# Interface mutations in a nanobody designed against a TerB family protein

The nanobody covers a largely nonpolar surface of its target, a TerB family tellurite resistance protein from Bacteroidales. A proline-containing loop runs into a helix there, with acidic side chains nearby. All structures and binding effects described here are computed, not measured.

Target: MLTQNQKIAFTSILIEMANADGLIDARECVAVKKILSSLGVDNETFLLAREIPLPLAIDVMENASTEGKIFLAKKLVEVIDADEKVADTEIALLNAVAHRLKIDSYFK

Starting nanobody: QVQLQESGGGLVQAGGSLRLSCAASGRTSSIVAIGWYRQAPGKERELVATISSSGSLFYADSVRGRFTIARDNAKNTVYLQMNSLNPEDTAVYYCNAYLRGGGPRTYEEYWGQGTQVTVSS

In silico complex, binder last:
Amino acid sequence: MLTQNQKIAFTSILIEMANADGLIDARECVAVKKILSSLGVDNETFLLAREIPLPLAIDVMENASTEGKIFLAKKLVEVIDADEKVADTEIALLNAVAHRLKIDSYFK
Amino acid sequence: QVQLQESGGGLVQAGGSLRLSCAASGRTSSIVAIGWYRQAPGKERELVATISSSGSLFYADSVRGRFTIARDNAKNTVYLQMNSLNPEDTAVYYCNAYLRGGGPRTYEEYWGQGTQVTVSS
Repeated sequence: MLTQNQKIAFTSILIEMANADGLIDARECVAVKKILSSLGVDNETFLLAREIPLPLAIDVMENASTEGKIFLAKKLVEVIDADEKVADTEIALLNAVAHRLKIDSYFK
Repeated sequence: QVQLQESGGGLVQAGGSLRLSCAASGRTSSIVAIGWYRQAPGKERELVATISSSGSLFYADSVRGRFTIARDNAKNTVYLQMNSLNPEDTAVYYCNAYLRGGGPRTYEEYWGQGTQVTVSS
């Protein structure tokens, strides 16, 4: 279970993934919206998430449970896979997040 | 360009309290988040507490309920009140700020010099 501040951080990381290559794919956008809806992310949380720097969001997620970190990683993969294309920038972001959260093994 | 000056570190017995201060100068109106990280010997630097320009508060789980971050905008200073200290809180504490960068979704990161906090048993 993510705390409210962890939901803000989680949302910030998802938004960054969807914008990682500067191209917005409709299928990635649908994937992000579905994930945020399932977590009950409201408009206030979404707006707060847009304010915080990505490095800070990752630092906040470092305090999440191992289950929460793995959940984030799986959702990032879902966003990457949504359009059946994998950009180098998306892989770089995924790897940076996984390394910072010490869950690299879940991406091999 | 921002300068961050920490003060308030020192030696304290377990169970005691300290208050750290971080005075910011320079482009302080561009700060989007300001707060504290710490690094204990042999460990990686970790988030302790930060406050965003909108007032969102982020605490590490290890300090929740014991530490409080507060901002004084008139003095451009952020404070970390540390209560119920234990030896595991021993570390160098660094002030950190993120400033809005020149492009969309870009940020500039600034650090203070660090202040030592030592908690004896």

Numbering is sequential along each chain, without antibody conventions. Initially, binder Phe58 in CDR2 lies against target Asn5, Ile8, Ile52 and Val60. In CDR3, Tyr98 covers target Pro53 and Pro55, Tyr107 also meets Pro53, and Arg105 forms a salt bridge with target Glu16. Each mutant is built on, and compared with, the best design so far, called the working design.

## The proline loop and neighboring helices

S52Y+Y98Q is predicted to bind far worse than the working design. No reliable pose emerges, so explanations are inferences. Glutamine at binder position 98 removes a flat ring suited to proline stacking, while tyrosine adds bulk at CDR2 position 52, where serine makes no steady contact.

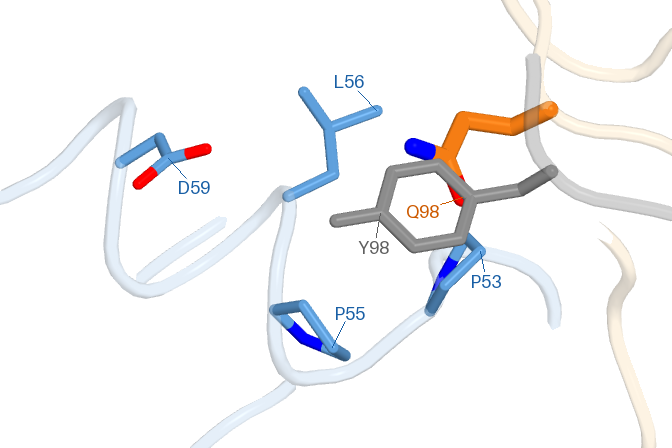
Y98Q beside target Pro53, Pro55, Leu56 and Asp59, with the old side chain gray, the new one orange and target residues blue. Each close-up shows one of several predicted models, with close polar atoms joined by dashes; a bond that most other predictions lack is treated as absent in the text.

L57F+R105E is likely detrimental to binding. Binder Glu105 brings negative charge close to target Glu16, plausibly turning attraction into repulsion. In CDR2, the backbone hydrogen bond from Leu57 to target Asn5 gives way to a glancing contact from Phe57.

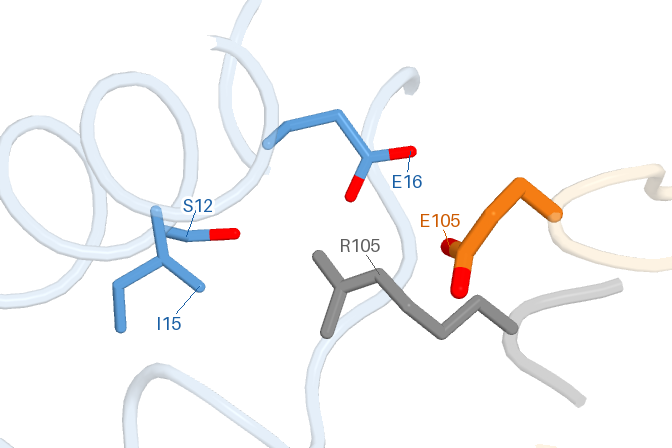
R105E with target Ser12, Ile15 and Glu16.

In silico, F58Y+Y98H should lower affinity sharply. The complex cannot be placed with confidence. Tyrosine may push a hydroxyl into the mostly nonpolar site around target Ile8 and Val60, and histidine offers the prolines a smaller, more polar ring.

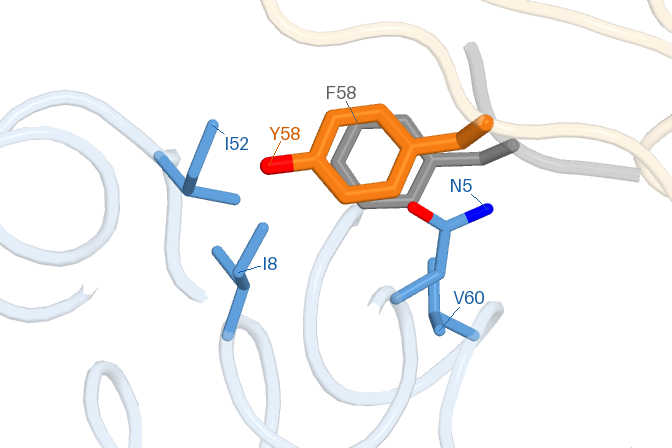
F58Y with target Asn5, Ile8, Ile52 and Val60.

For S54I+F58K, predicted recognition of the target is much poorer. The binding mode is unresolved. Isoleucine cannot reproduce the hydrogen bond from CDR2 Ser54 to target Glu51, and lysine introduces a charge where the Phe58 ring meets hydrocarbon.

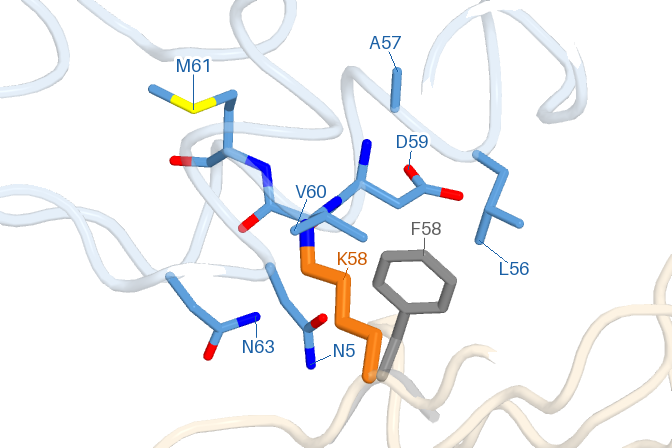
F58K laid onto the earlier pose, near target Asn5, Leu56, Asp59 and Val60.

Y98S+Y107L seems to strongly disfavor complex formation. No dependable arrangement is found. Both CDR3 rings that meet target Pro53 are gone, and a short serine and a branched leucine probably cover the prolines poorly.

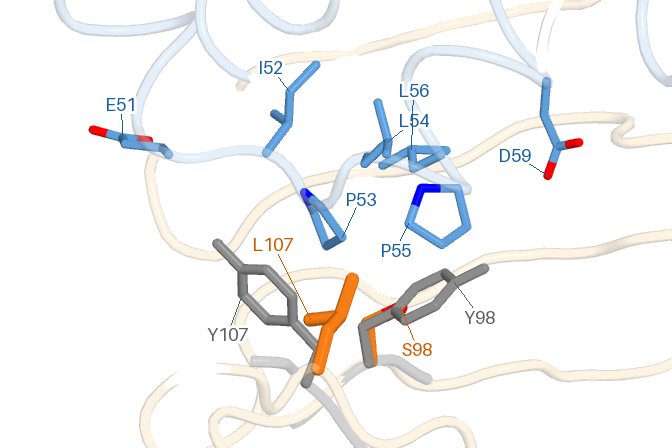
Y98S+Y107L laid onto the earlier pose, around target Pro53, Leu54 and Pro55.

With T50I+F58V, the modelled complex seems far more loosely bound. Its geometry is uncertain. Isoleucine enlarges CDR2 Thr50, which already touches target Leu56, while valine may be too short to replace the ring at binder position 58. Nonpolar character alone appears insufficient.

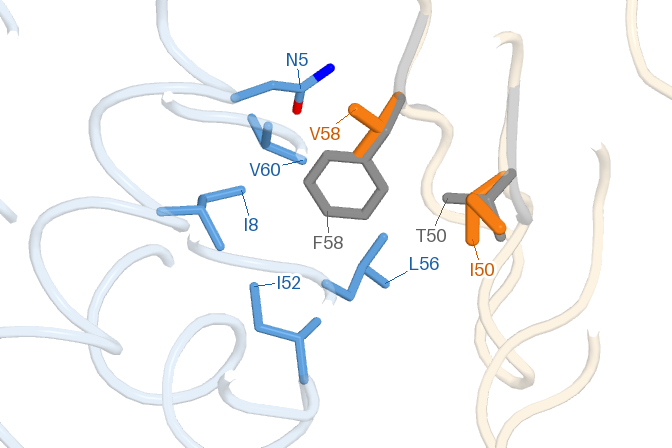
T50I+F58V laid onto the earlier pose, with target Ile8, Ile52, Leu56 and Val60.

## The surface facing CDR3 and the adjoining CDR2 site

The S29F+R105F mutant is predicted to bind better and becomes the working design. Binder Phe105 gives up the Glu16 salt bridge and settles against target Ala20, Leu54, Thr89 and Leu93. Burying this largely nonpolar patch may be worth more than the ion pair. CDR1 position 29 makes no steady contact before or after, although its contribution is not isolated.

The pose also shifts. Binder Ser52 and Arg64 gain hydrogen bonds to target Glu51 and Asn5, respectively, and Phe58 reaches target Leu56. The framework loses its Glu44 salt bridge to target Lys102 and its Leu47 contact with target Val60.

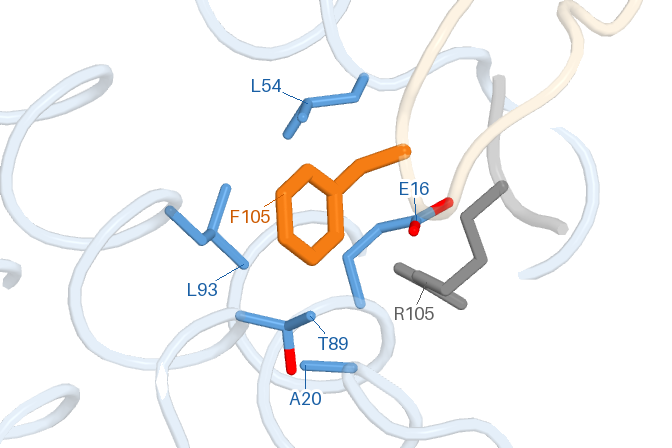
R105F with the old binder laid onto the new pose, showing target Glu16, Ala20, Leu54, Thr89 and Leu93.

F58I+F105I is expected to weaken binding. Binder Ile58 retains only target Ile52 from the broad phenylalanine footprint, and Ile105 rests against target Glu16 instead of the nonpolar patch. The shorter, β-branched side chains apparently fill these sites less well.

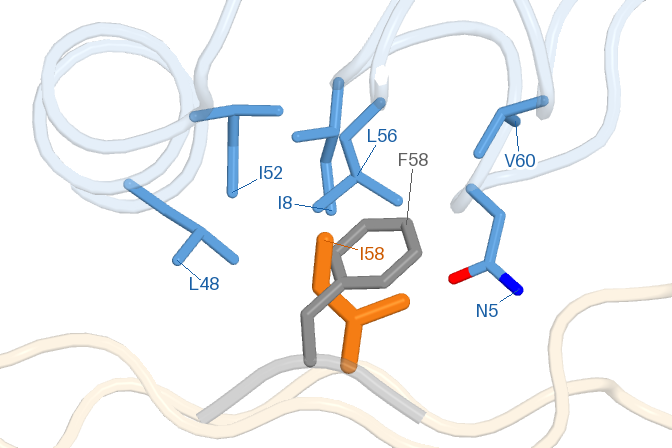
F58I with target Asn5, Ile8, Ile52, Leu56 and Val60.

By calculation, S52T+Y98W should reduce affinity greatly. Binder Thr52 only grazes target Glu51 and Ile52, and the hydrogen bonds to Glu51 from binder positions 52 and 56 disappear. Trp98 keeps target Pro55 but loses Pro53 and Leu56, so the larger ring covers less, although binder Val32 gains contact with Pro53.

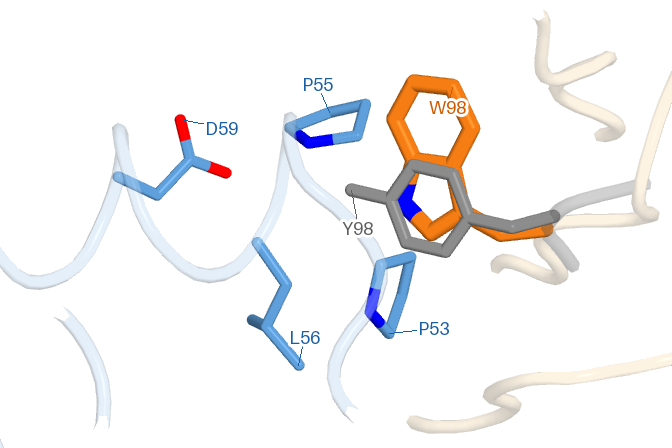
Y98W with target Pro53, Pro55, Leu56 and Asp59.

In the S52R+F58G mutant, modelled recognition is far poorer. No credible pose is obtained. Glycine removes the binder's position 58 side chain entirely. Arginine could in principle pair with target Glu51, but may be too long for the space serine occupies.

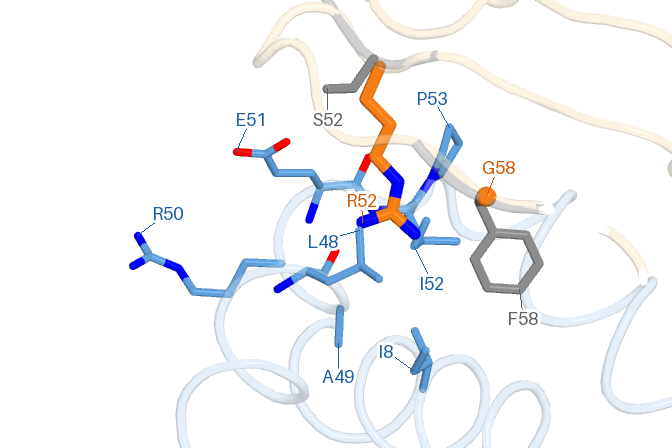
S52R+F58G laid onto the earlier pose, near target Ile8, Glu51, Ile52 and Pro53.

F105Y+Y107R appears to disfavor the predicted complex heavily. The binder's position is undetermined. Tyrosine would add a hydroxyl to the nonpolar patch, while arginine replaces binder Tyr107, which in the working design spans target Pro53, Leu54 and Pro55 and hydrogen-bonds to Glu16. Either change could be responsible.

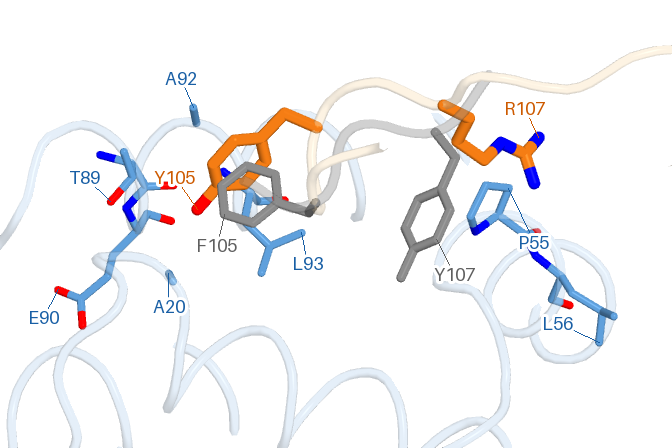
F105Y+Y107R laid onto the earlier pose, with target Ala20, Pro55, Thr89 and Leu93.

## The CDR2 edge near target Asn5 and Glu51

With S56G+F58L, the computed complex seems more tightly bound, and both mutations are carried forward. Binder Gly56 lacks the serine's hydrogen bond to target Glu51, and Leu58 keeps only target Asn5 and Leu56. Binder Ser52 switches its hydrogen bond to the Glu51 backbone and, with Val32, gains contact with target Pro53. Binder Ala33 and Leu47 lose packing against target Pro53 and Leu56, respectively. These contacts do not clearly explain the gain, though glycine may let CDR2 settle differently.

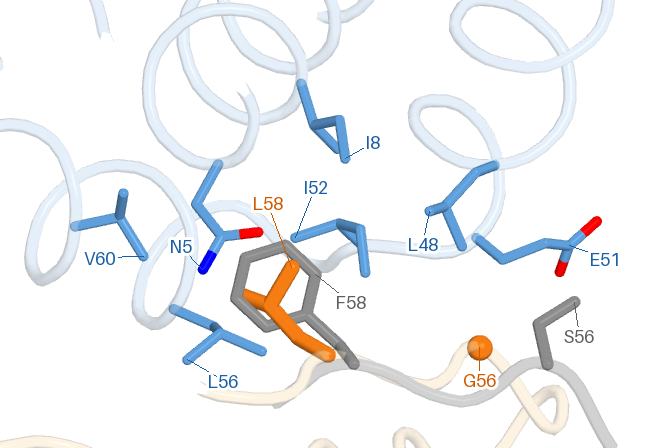
S56G+F58L with target Asn5, Glu51, Ile52 and Leu56.

L57W+Y59N is computed to bind much worse. Binder position 57 still brushes target Leu48 and Ile52, position 59 keeps its backbone hydrogen bond to target Asn5, and Phe105 gains contact with target Thr89. The contacts leave the loss unexplained.

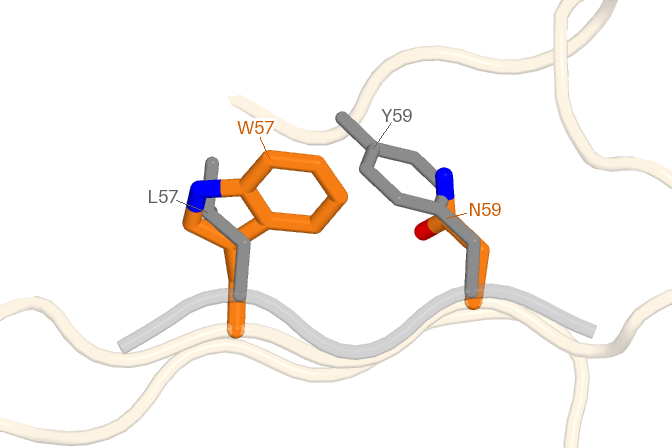
L57W+Y59N, with no target residue close enough to be drawn.

G56K+L58F is likely about neutral for binding, and the working design stays unchanged. Binder Lys56 lies along target Leu47, Leu48 and Glu51, which glycine hardly reaches, and Phe58 recovers target Ile8, Ile52 and Val60. The surrounding contacts of binder Ala33, Leu47, Val32 and Ser52 revert to their earlier pattern. A broader footprint thus need not improve predicted affinity.

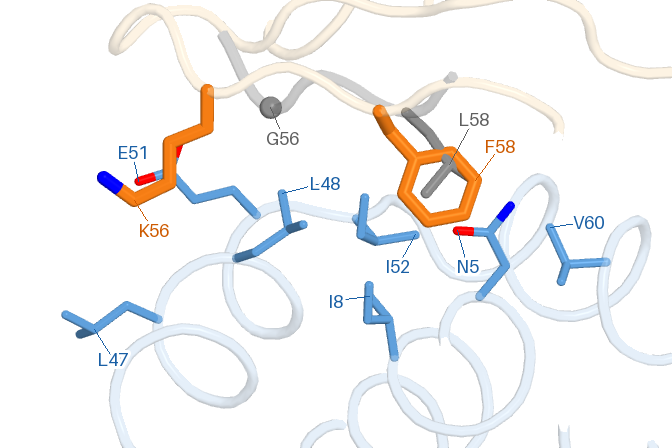
G56K+L58F with target Ile8, Leu47, Leu48, Glu51, Ile52 and Val60.

In silico, S52R+L58D should lower affinity substantially. No trustworthy pose results. Arginine may crowd the close approach of binder Ser52 to target Glu51 and Pro53, and aspartate would place a charge against target Leu56, where leucine supplies nonpolar contact.

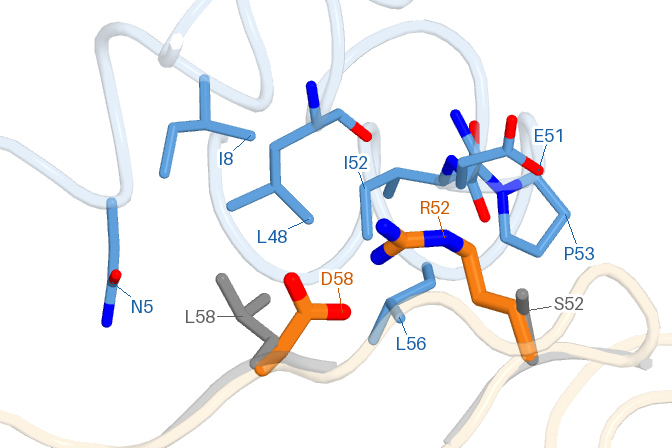
S52R+L58D laid onto the earlier pose, near target Asn5, Glu51, Pro53 and Leu56.

For A33G+Y59R, predicted recognition is far poorer. Glycine removes the light contact of CDR1 Ala33 with target Pro53 and Leu56, and binder Glu109 comes close to the like-charged target Asp59. Binder Arg59 preserves the backbone hydrogen bond to target Asn5. As with asparagine here, losing the tyrosine ring might disturb the nanobody's own structure, but that remains conjecture.

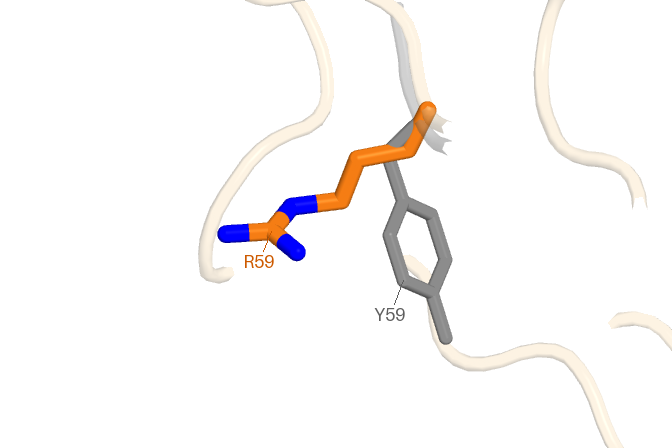
Y59R, with no target residue close enough to be drawn.

## The interface as a whole

The best design carries S29F+S56G+F58L+R105F. It is predicted to bind far better than the starting nanobody, with moderate confidence in the modelled interface.

Final nanobody: QVQLQESGGGLVQAGGSLRLSCAASGRTFSIVAIGWYRQAPGKERELVATISSSGGLLYADSVRGRFTIARDNAKNTVYLQMNSLNPEDTAVYYCNAYLRGGGPFTYEEYWGQGTQVTVSS

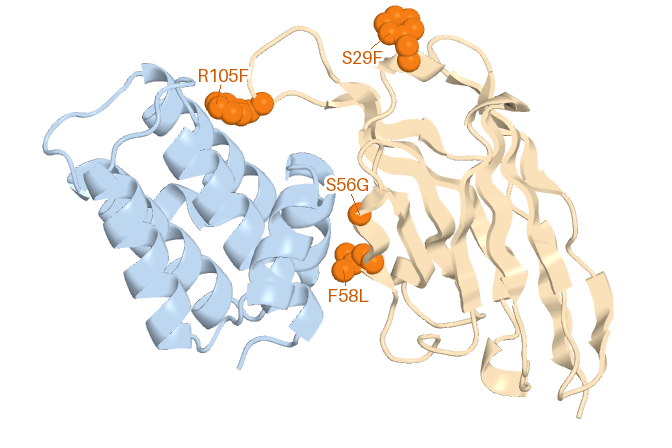
The final complex, with the target pale blue, the binder pale orange and side chains that differ from the start as orange spheres.

Because every mutant combines two mutations, individual preferences remain inferences. The predictions favor nonpolar coverage of the target from Pro53 to Leu56, supplied by binder Tyr98, Tyr107, Val32 and Thr50. They favor phenylalanine at binder position 105, which in the final model meets target Leu54, Ala92 and Leu93, and leucine or phenylalanine at position 58, against target Asn5 and Leu56.

At the polar rim, the favored design keeps small hydrogen-bonding serines at binder positions 52 and 54 beside target Glu51, Tyr37 bonded to target Asp59, and Tyr59, whose backbone engages target Asn5. Binder position 56 accommodates glycine or lysine in the combinations tried.

The predictions argue against enlarging binder Ser52, placing charged, very small or β-branched residues at position 58, and bringing acidic side chains near target Glu16 or Asp59. They also favor leaving binder Tyr59, Tyr98 and Tyr107 in place, since every mutant that replaces one is predicted to bind far worse.